# Editing a nanobody against a sigma-70 region 4 family protein

The target is a sigma-70, region 4 family protein from Eubacteriales, possibly a single domain of it.

Target sequence: MKRDVTVEWLLKNYRENKAEIQMLSYGLDLRAIQYDKDNVQTSNKSDLSDIVVVREKRLIELMQYVSDAEALLDSLEDRDRFIIESTFIKGKTHIKVASALNLSSEDAVSKAKSRILKDLRIFYNKVKRYREEAKGA

Starting nanobody, numbered sequentially along its chain: QVQLVESGGGLVQAGGSLRLSCAASGITISRYSMGWYRQAPGKERELVAGILRSGGITYYADSVKGRFTISRDNAKNTVYLQMNSLKPEDTAVYYCAASRFFGYGVDYWGQGTQVTVSS

Modelled complex:
Amino acid sequence: MKRDVTVEWLLKNYRENKAEIQMLSYGLDLRAIQYDKDNVQTSNKSDLSDIVVVREKRLIELMQYVSDAEALLDSLEDRDRFIIESTFIKGKTHIKVASALNLSSEDAVSKAKSRILKDLRIFYNKVKRYREEAKGA
Amino acid sequence: QVQLVESGGGLVQAGGSLRLSCAASGITISRYSMGWYRQAPGKERELVAGILRSGGITYYADSVKGRFTISRDNAKNTVYLQMNSLKPEDTAVYYCAASRFFGYGVDYWGQGTQVTVSS
């Protein structure tokens, strides 16, 4: 696998992953399956089964990413959660976040983010260990 | 002590409807992804529907999409599965499940409730 899923990636992609879940659930799969069945003279059931399996695997994967991001956010106290949500999910600048928290500088936001991310990485490593143990069971 | 207690199962004719409930105690479901699984005789337990902590993100197996609706009421600490247009193929024991980390193991299982759909 090329991508290693990090805390930062989960947080930055939270909105996009939620949107992809919606697209896969409502907009794509039923019409694609219906068109394939309507052209049945050239297709077979194993091909349709493979398409459904790939889509379901992607849905589960996206649900896992979103669930992990929500668990990371829920592990944070209100102030730390605000910092992470504002910067990673809402894309606000450190200057705006510092102003909203009445902090003296954006350096205070940068230092807080580094501390929070360190704590979240420790937490997420435990999550990954639980995930590996569940696979082995 | 954590308990998930399912109710609402039973015998129903094909085309009918049932609503399953899962009342949780010992945990606060707002911190969990909740799901309904089912197991028919001789088959593996399968995920039927899931709902994330936020409540706005749901998953449905293709076999039930459009017929089943999962929902949660965090104030009542309860998860529901509305099952419409039931088919004999939906006959199974249905289990409520709570997971802190969706897709990788279930932290708590309910005891299950039988749903039987007659033709």

Every structure and binding effect described here is computed, and none is measured.

## Isoleucine 57 to threonine

In the starting nanobody, which serves as the first template, Ile57 of CDR2 rests against the target's Lys18, Ile21 and Met63.

With threonine here, the predicted effect is positive, and this variant becomes the template. Thr57 keeps Ile21 and Met63 but leaves Lys18, while the binder's Tyr104 loses touch with the target's Lys135. A smaller, more polar side chain may suit this partly polar patch, though the contacts alone do not explain the gain.

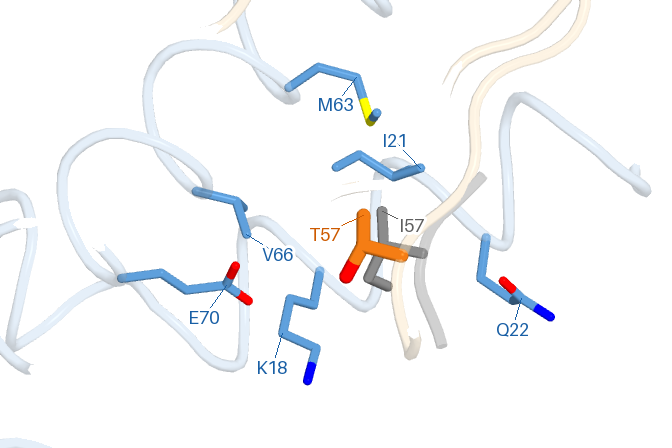
Isoleucine 57 to threonine, with the old side chain in gray, the new one in orange and target residues, including Lys18, Ile21 and Met63, in blue. Dashes in these pictures mark polar contacts in a single prediction; the discussion ignores those that don't recur across predictions.

## Arginine 100 to tyrosine

Arg100, in the binder's CDR3, has no consistent partner on the target.

The calculation is indifferent to tyrosine, so the template keeps arginine. The ring only grazes the target's Ser67, Ala71 and Asp74, and the binder's Phe101 and Asp107 both lose contact with the target's Tyr130. Small gains and losses may cancel.

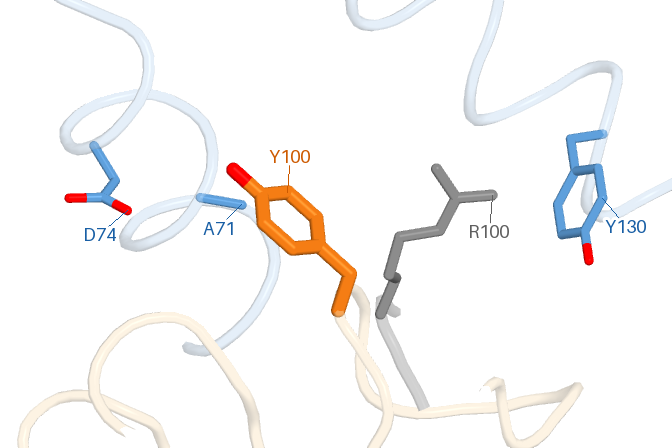
Arginine 100 to tyrosine, beside the target's Ala71, Asp74 and Tyr130.

## Leucine 52 to glycine

The binder's Leu52, in CDR2, lies against a target helix at Met63, Val66 and Ser67. Glycine removes the side chain altogether.

The calculation disfavors this edit, and leucine stays. Gly52 just brushes Met63. Elsewhere, the binder's Thr57 reaches the target's Lys18 and its Tyr59 reaches Glu56, but these contacts apparently cannot replace the lost nonpolar cover over the helix.

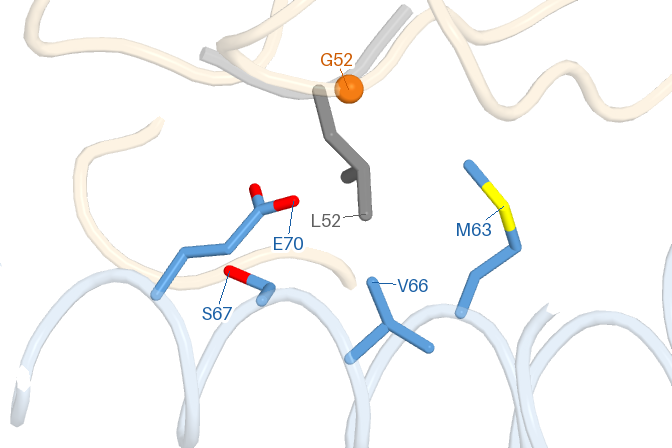
Leucine 52 to glycine, facing the target's Met63, Val66, Ser67 and Glu70.

## Phenylalanine 102 to glutamine

Phe102 of CDR3 lays its ring along the target's Ile60, Met63 and Gln64, and its backbone forms a hydrogen bond to Ser67.

The predicted effect of glutamine is strongly negative, and the template is unchanged. The variant cannot be placed reliably on the target, so its contacts are unknown. A flexible, polar amide is probably a poor substitute for a broad ring against isoleucine and methionine.

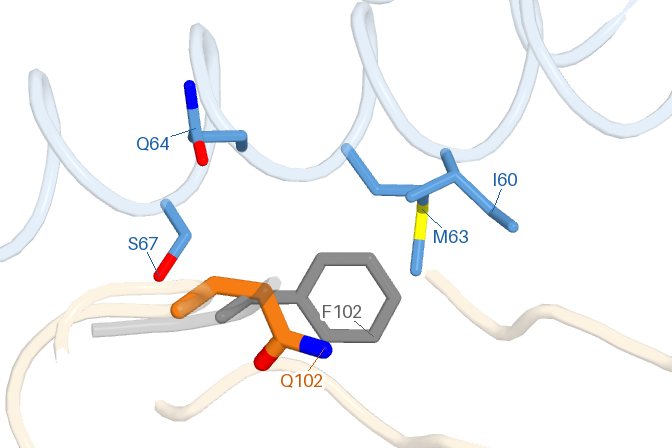
Phenylalanine 102 to glutamine, with the target's Ile60, Met63, Gln64 and Ser67.

## Leucine 52 to isoleucine

The binder's Leu52 covers the target's Met63, Val66 and Ser67. Isoleucine has the same volume but branches closer to the backbone.

This variant is disfavored by the calculation and set aside. Ile52 keeps Val66 and Ser67 and trades Met63 for Glu70, while the neighboring binder residue Arg53 comes away from the target's Ala71. Since size and hydrophobicity hardly change, shape is the likely cause.

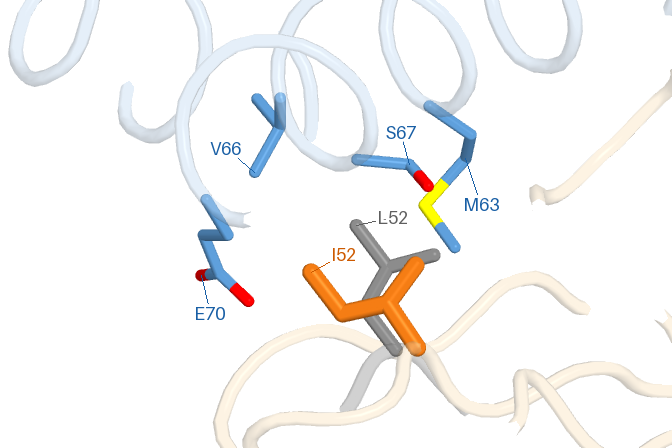
Leucine 52 to isoleucine, alongside the target's Met63, Val66, Ser67 and Glu70.

## Tyrosine 104 to asparagine

In CDR3, Tyr104 touches the target's Gln64 and Arg131 and forms a hydrogen bond with the latter.

Asparagine has a neutral predicted effect, so tyrosine remains. Asn104 still bonds to Arg131, lies against it and Tyr130, and adds a hydrogen bond to the target's backbone at Val127. The binder's Ser33 also gains a bond to the target's Ser67. The new polar contacts seem to offset the loss of the ring without adding more.

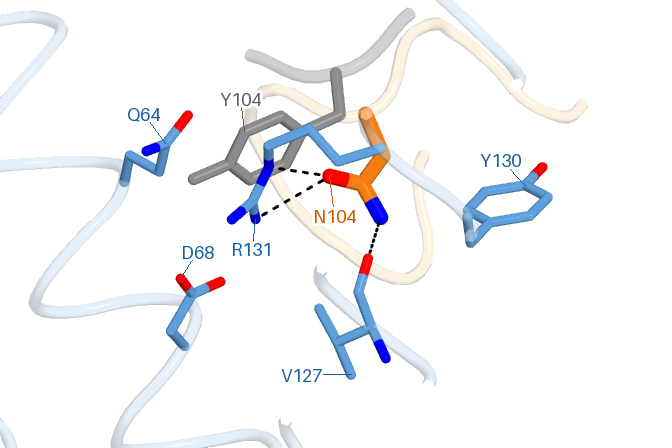
Tyrosine 104 to asparagine, among the target's Gln64, Val127, Tyr130 and Arg131.

## Arginine 53 to isoleucine

Arg53 of CDR2 runs past the target's Glu70 and Ala71 and forms a salt bridge with Asp74.

The calculation finds little to choose between arginine and isoleucine, and the template stands. Ile53 makes a backbone hydrogen bond to Glu70, while Arg31 of the binder's CDR1 picks up a salt bridge with Asp74. That may compensate, or the original bridge may simply contribute little.

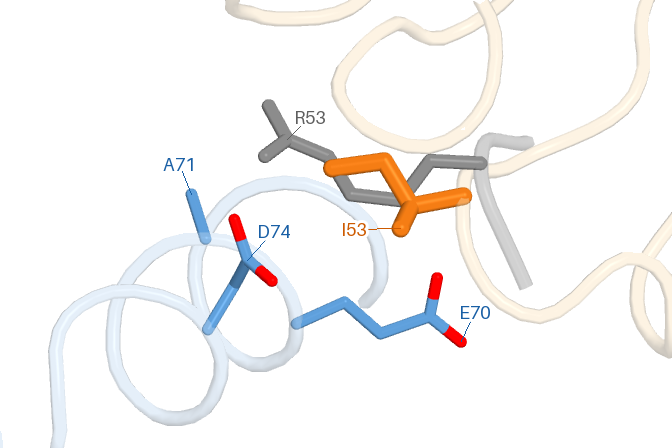
Arginine 53 to isoleucine, near the target's Glu70, Ala71 and Asp74.

## Arginine 53 to alanine

This edit trims the same binder arginine, with its contacts to the target's Glu70, Ala71 and Asp74, down to a methyl group.

The predicted effect is neutral, and the edit is not carried forward. Ala53 makes no lasting contact, and no replacement bridge appears. Together with the isoleucine variant, this suggests that the side chain is dispensable, perhaps because pairing two charges barely repays the cost of taking them away from water.

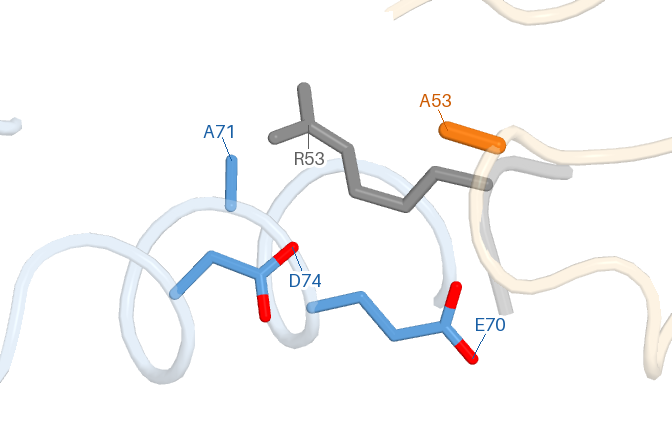
Arginine 53 to alanine, with the target's Glu70, Ala71 and Asp74.

## Threonine 57 to tyrosine

The template's Thr57 sits against the target's Ile21 and Met63. Tyrosine also carries a hydroxyl, but at the end of a large ring.

The calculation strongly disfavors the change, so threonine stays. Tyr57 leaves both nonpolar partners for the target's Lys18 and Gln22, and the binder's Leu52 loses the target's Ser67. With threonine ahead of isoleucine and tyrosine far behind, this site appears to prefer a small residue.

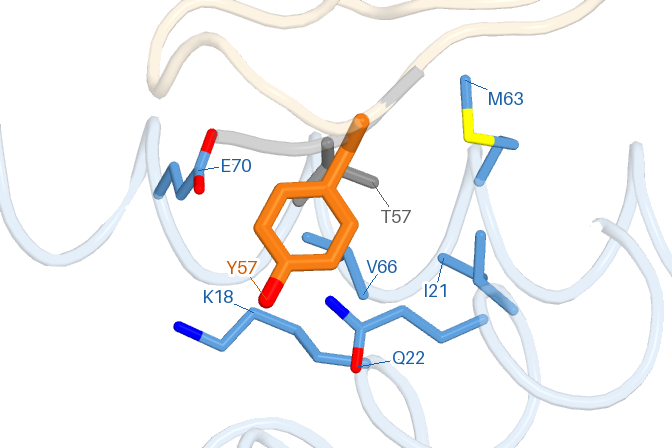
Threonine 57 to tyrosine, beside the target's Lys18, Ile21, Gln22 and Met63.

## Tyrosine 59 to serine

Tyr59 of CDR2 spans a hydrophobic patch formed by the target's Leu59, Ile60 and Met63.

For serine the predicted effect is negative, and the template retains tyrosine. Ser59 still touches Leu59 and Met63 but no longer reaches Ile60. The short, polar side chain probably buries less of the patch than the ring does.

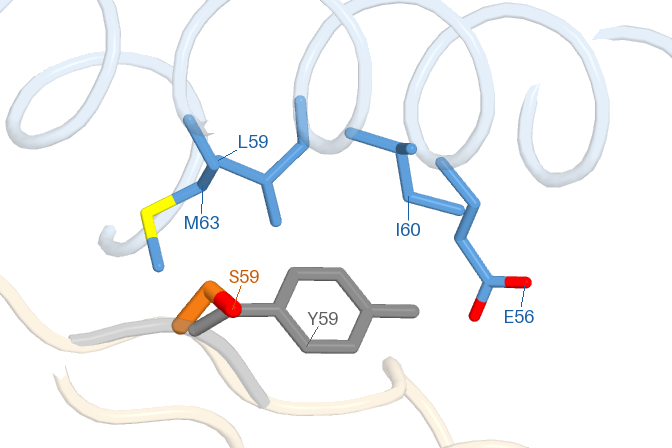
Tyrosine 59 to serine, facing the target's Glu56, Leu59, Ile60 and Met63.

## Leucine 52 to valine

The binder's Leu52, in contact with the target's Met63, Val66 and Ser67, is exchanged for a branched residue one carbon smaller.

Valine is favored by the calculation and joins Thr57 in the template. It gives up Val66, holds Met63 and Ser67, and adds Glu70. Hydrogen bonds also appear from the binder's Ser33 to Ser67 and from its Arg53 backbone to Glu70. Isoleucine branches the same way yet is disfavored, so compactness is the likelier explanation: valine may let the loop settle against the helix while supplying the packing that glycine lacks.

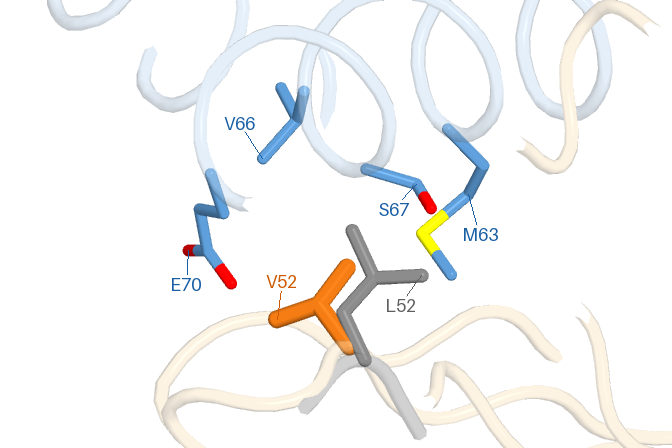
Leucine 52 to valine, with the target's Met63, Val66, Ser67 and Glu70.

## Glycine 103 to arginine

Gly103 of CDR3 meets the target through a backbone hydrogen bond to Asp68. Arginine would bring a positive charge near that acid.

The predicted effect is sharply negative, and glycine is kept. No dependable model of the complex emerges, so contacts cannot supply the reason. There may be no room for a long side chain, or the loop may need a backbone shape that glycine adopts most easily.

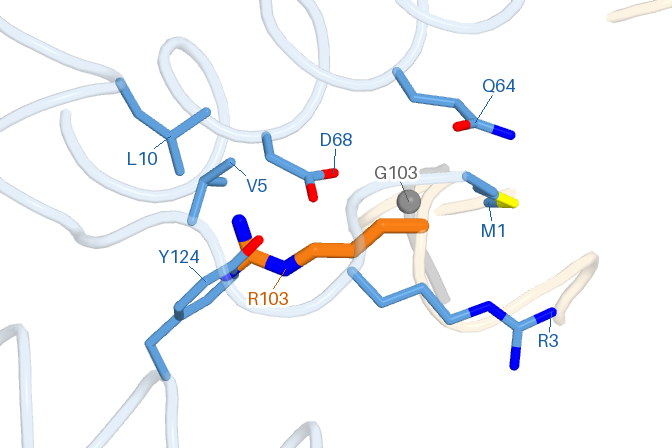
Glycine 103 to arginine, with the variant laid onto the template's pose near target residues including Arg3, Gln64, Asp68 and Tyr124.

## Tyrosine 104 to leucine

In the current template, Tyr104 lies along a target helix, touching Tyr124, Val127, Lys128 and Arg131.

The calculation favors leucine, and this variant becomes the template. Leu104 keeps Tyr124, Val127 and Lys128 and lets go of Arg131. Elsewhere, the binder's Arg53 now sits near the like-charged Arg81 of the target. Given asparagine's neutral result on an earlier template, a smaller size alone may not be enough, and a compact nonpolar residue may best match the ring, valine and lysine stem found here.

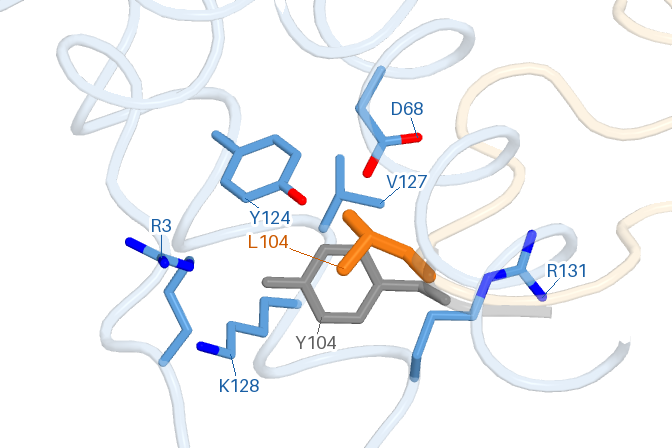
Tyrosine 104 to leucine, alongside the target's Tyr124, Val127, Lys128 and Arg131.

## Serine 54 to arginine

Ser54 of CDR2 forms hydrogen bonds to the target's Glu70 through both its backbone and its hydroxyl.

Arginine is heavily disfavored by the calculation and is not adopted. It abandons Glu70 for a salt bridge with the target's Asp74, which places it near the target's Arg81. The binder's Arg31 loses its own bridge to Asp74, and its Leu47 leaves the target's Ile60. New backbone bonds, from the binder's Gly55 to Glu70 and from Phe102 to the target's Arg131, do not make up the difference. Serine's close fit to the glutamate is probably worth more than a charge pair beside a repelling arginine.

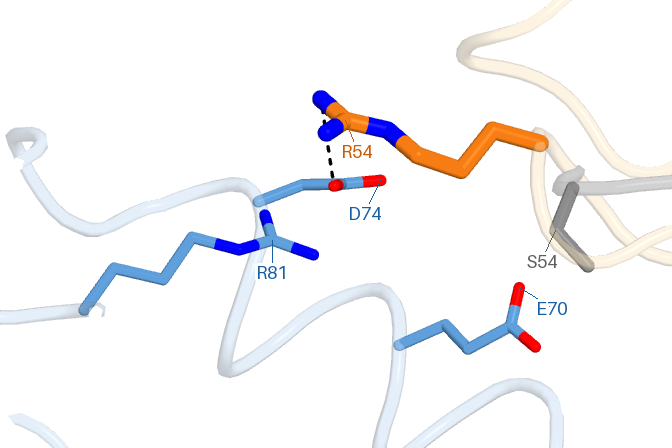
Serine 54 to arginine, near the target's Glu70, Asp74 and Arg81.

## Valine 52 to phenylalanine

The binder's Val52 rests on the target's Met63, Ser67 and Glu70. Phenylalanine offers a larger nonpolar surface.

Its predicted effect is strongly negative, so valine remains. Phe52 touches Met63 and Ser67 but not Glu70. The binder's Ser54 also loses its backbone bond to Glu70, and its Leu47 parts from the target's Ile60. The ring likely props CDR2 away from the helix.

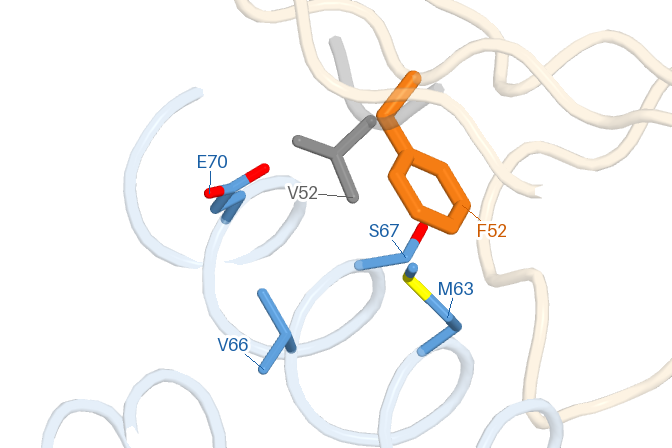
Valine 52 to phenylalanine, facing the target's Met63, Val66, Ser67 and Glu70.

## The final design

The best design carries three edits: isoleucine 57 to threonine, leucine 52 to valine and tyrosine 104 to leucine. The calculation strongly favors it over the starting nanobody and models its interface with confidence.

Final sequence: QVQLVESGGGLVQAGGSLRLSCAASGITISRYSMGWYRQAPGKERELVAGIVRSGGTTYYADSVKGRFTISRDNAKNTVYLQMNSLKPEDTAVYYCAASRFFGLGVDYWGQGTQVTVSS

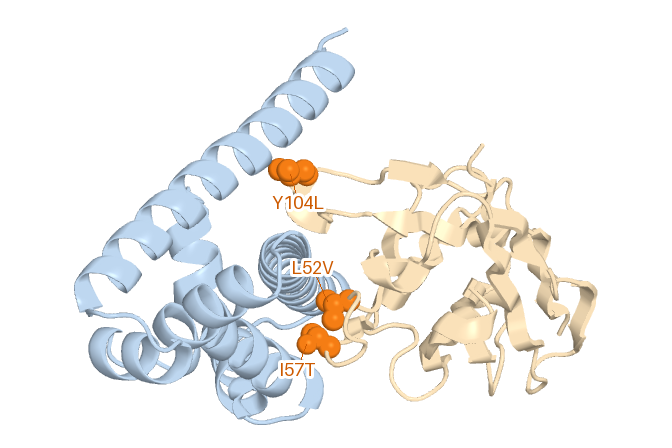
The whole final complex, with the target in pale blue, the binder in pale orange and the side chains that differ from the start as orange spheres.

## What this target wants from a binder

The predictions favor a binder that covers the target helix from Leu59 to Asp74. On the hydrophobic stretch around Ile60 and Met63, they prefer the binder's aromatic Tyr59 and Phe102 to the polar replacements tried. Where CDR2 lies close to the target, they prefer small residues: valine at 52, threonine at 57 and, at 54, a serine that bonds to the target's Glu70.

In CDR3, the calculation favors Gly103, whose backbone bonds to the target's Asp68, and leucine at 104 against the target's Tyr124, Val127 and Lys128. The binder's Phe101 touches both of these helices in the model, though no variant tests it.

The predictions argue against bulky residues at binder positions 52, 54, 57 and 103, and against glycine or isoleucine at 52. The edits at positions 53 and 100 make little computed difference, which suggests that a close fit and nonpolar cover matter more here than any single salt bridge.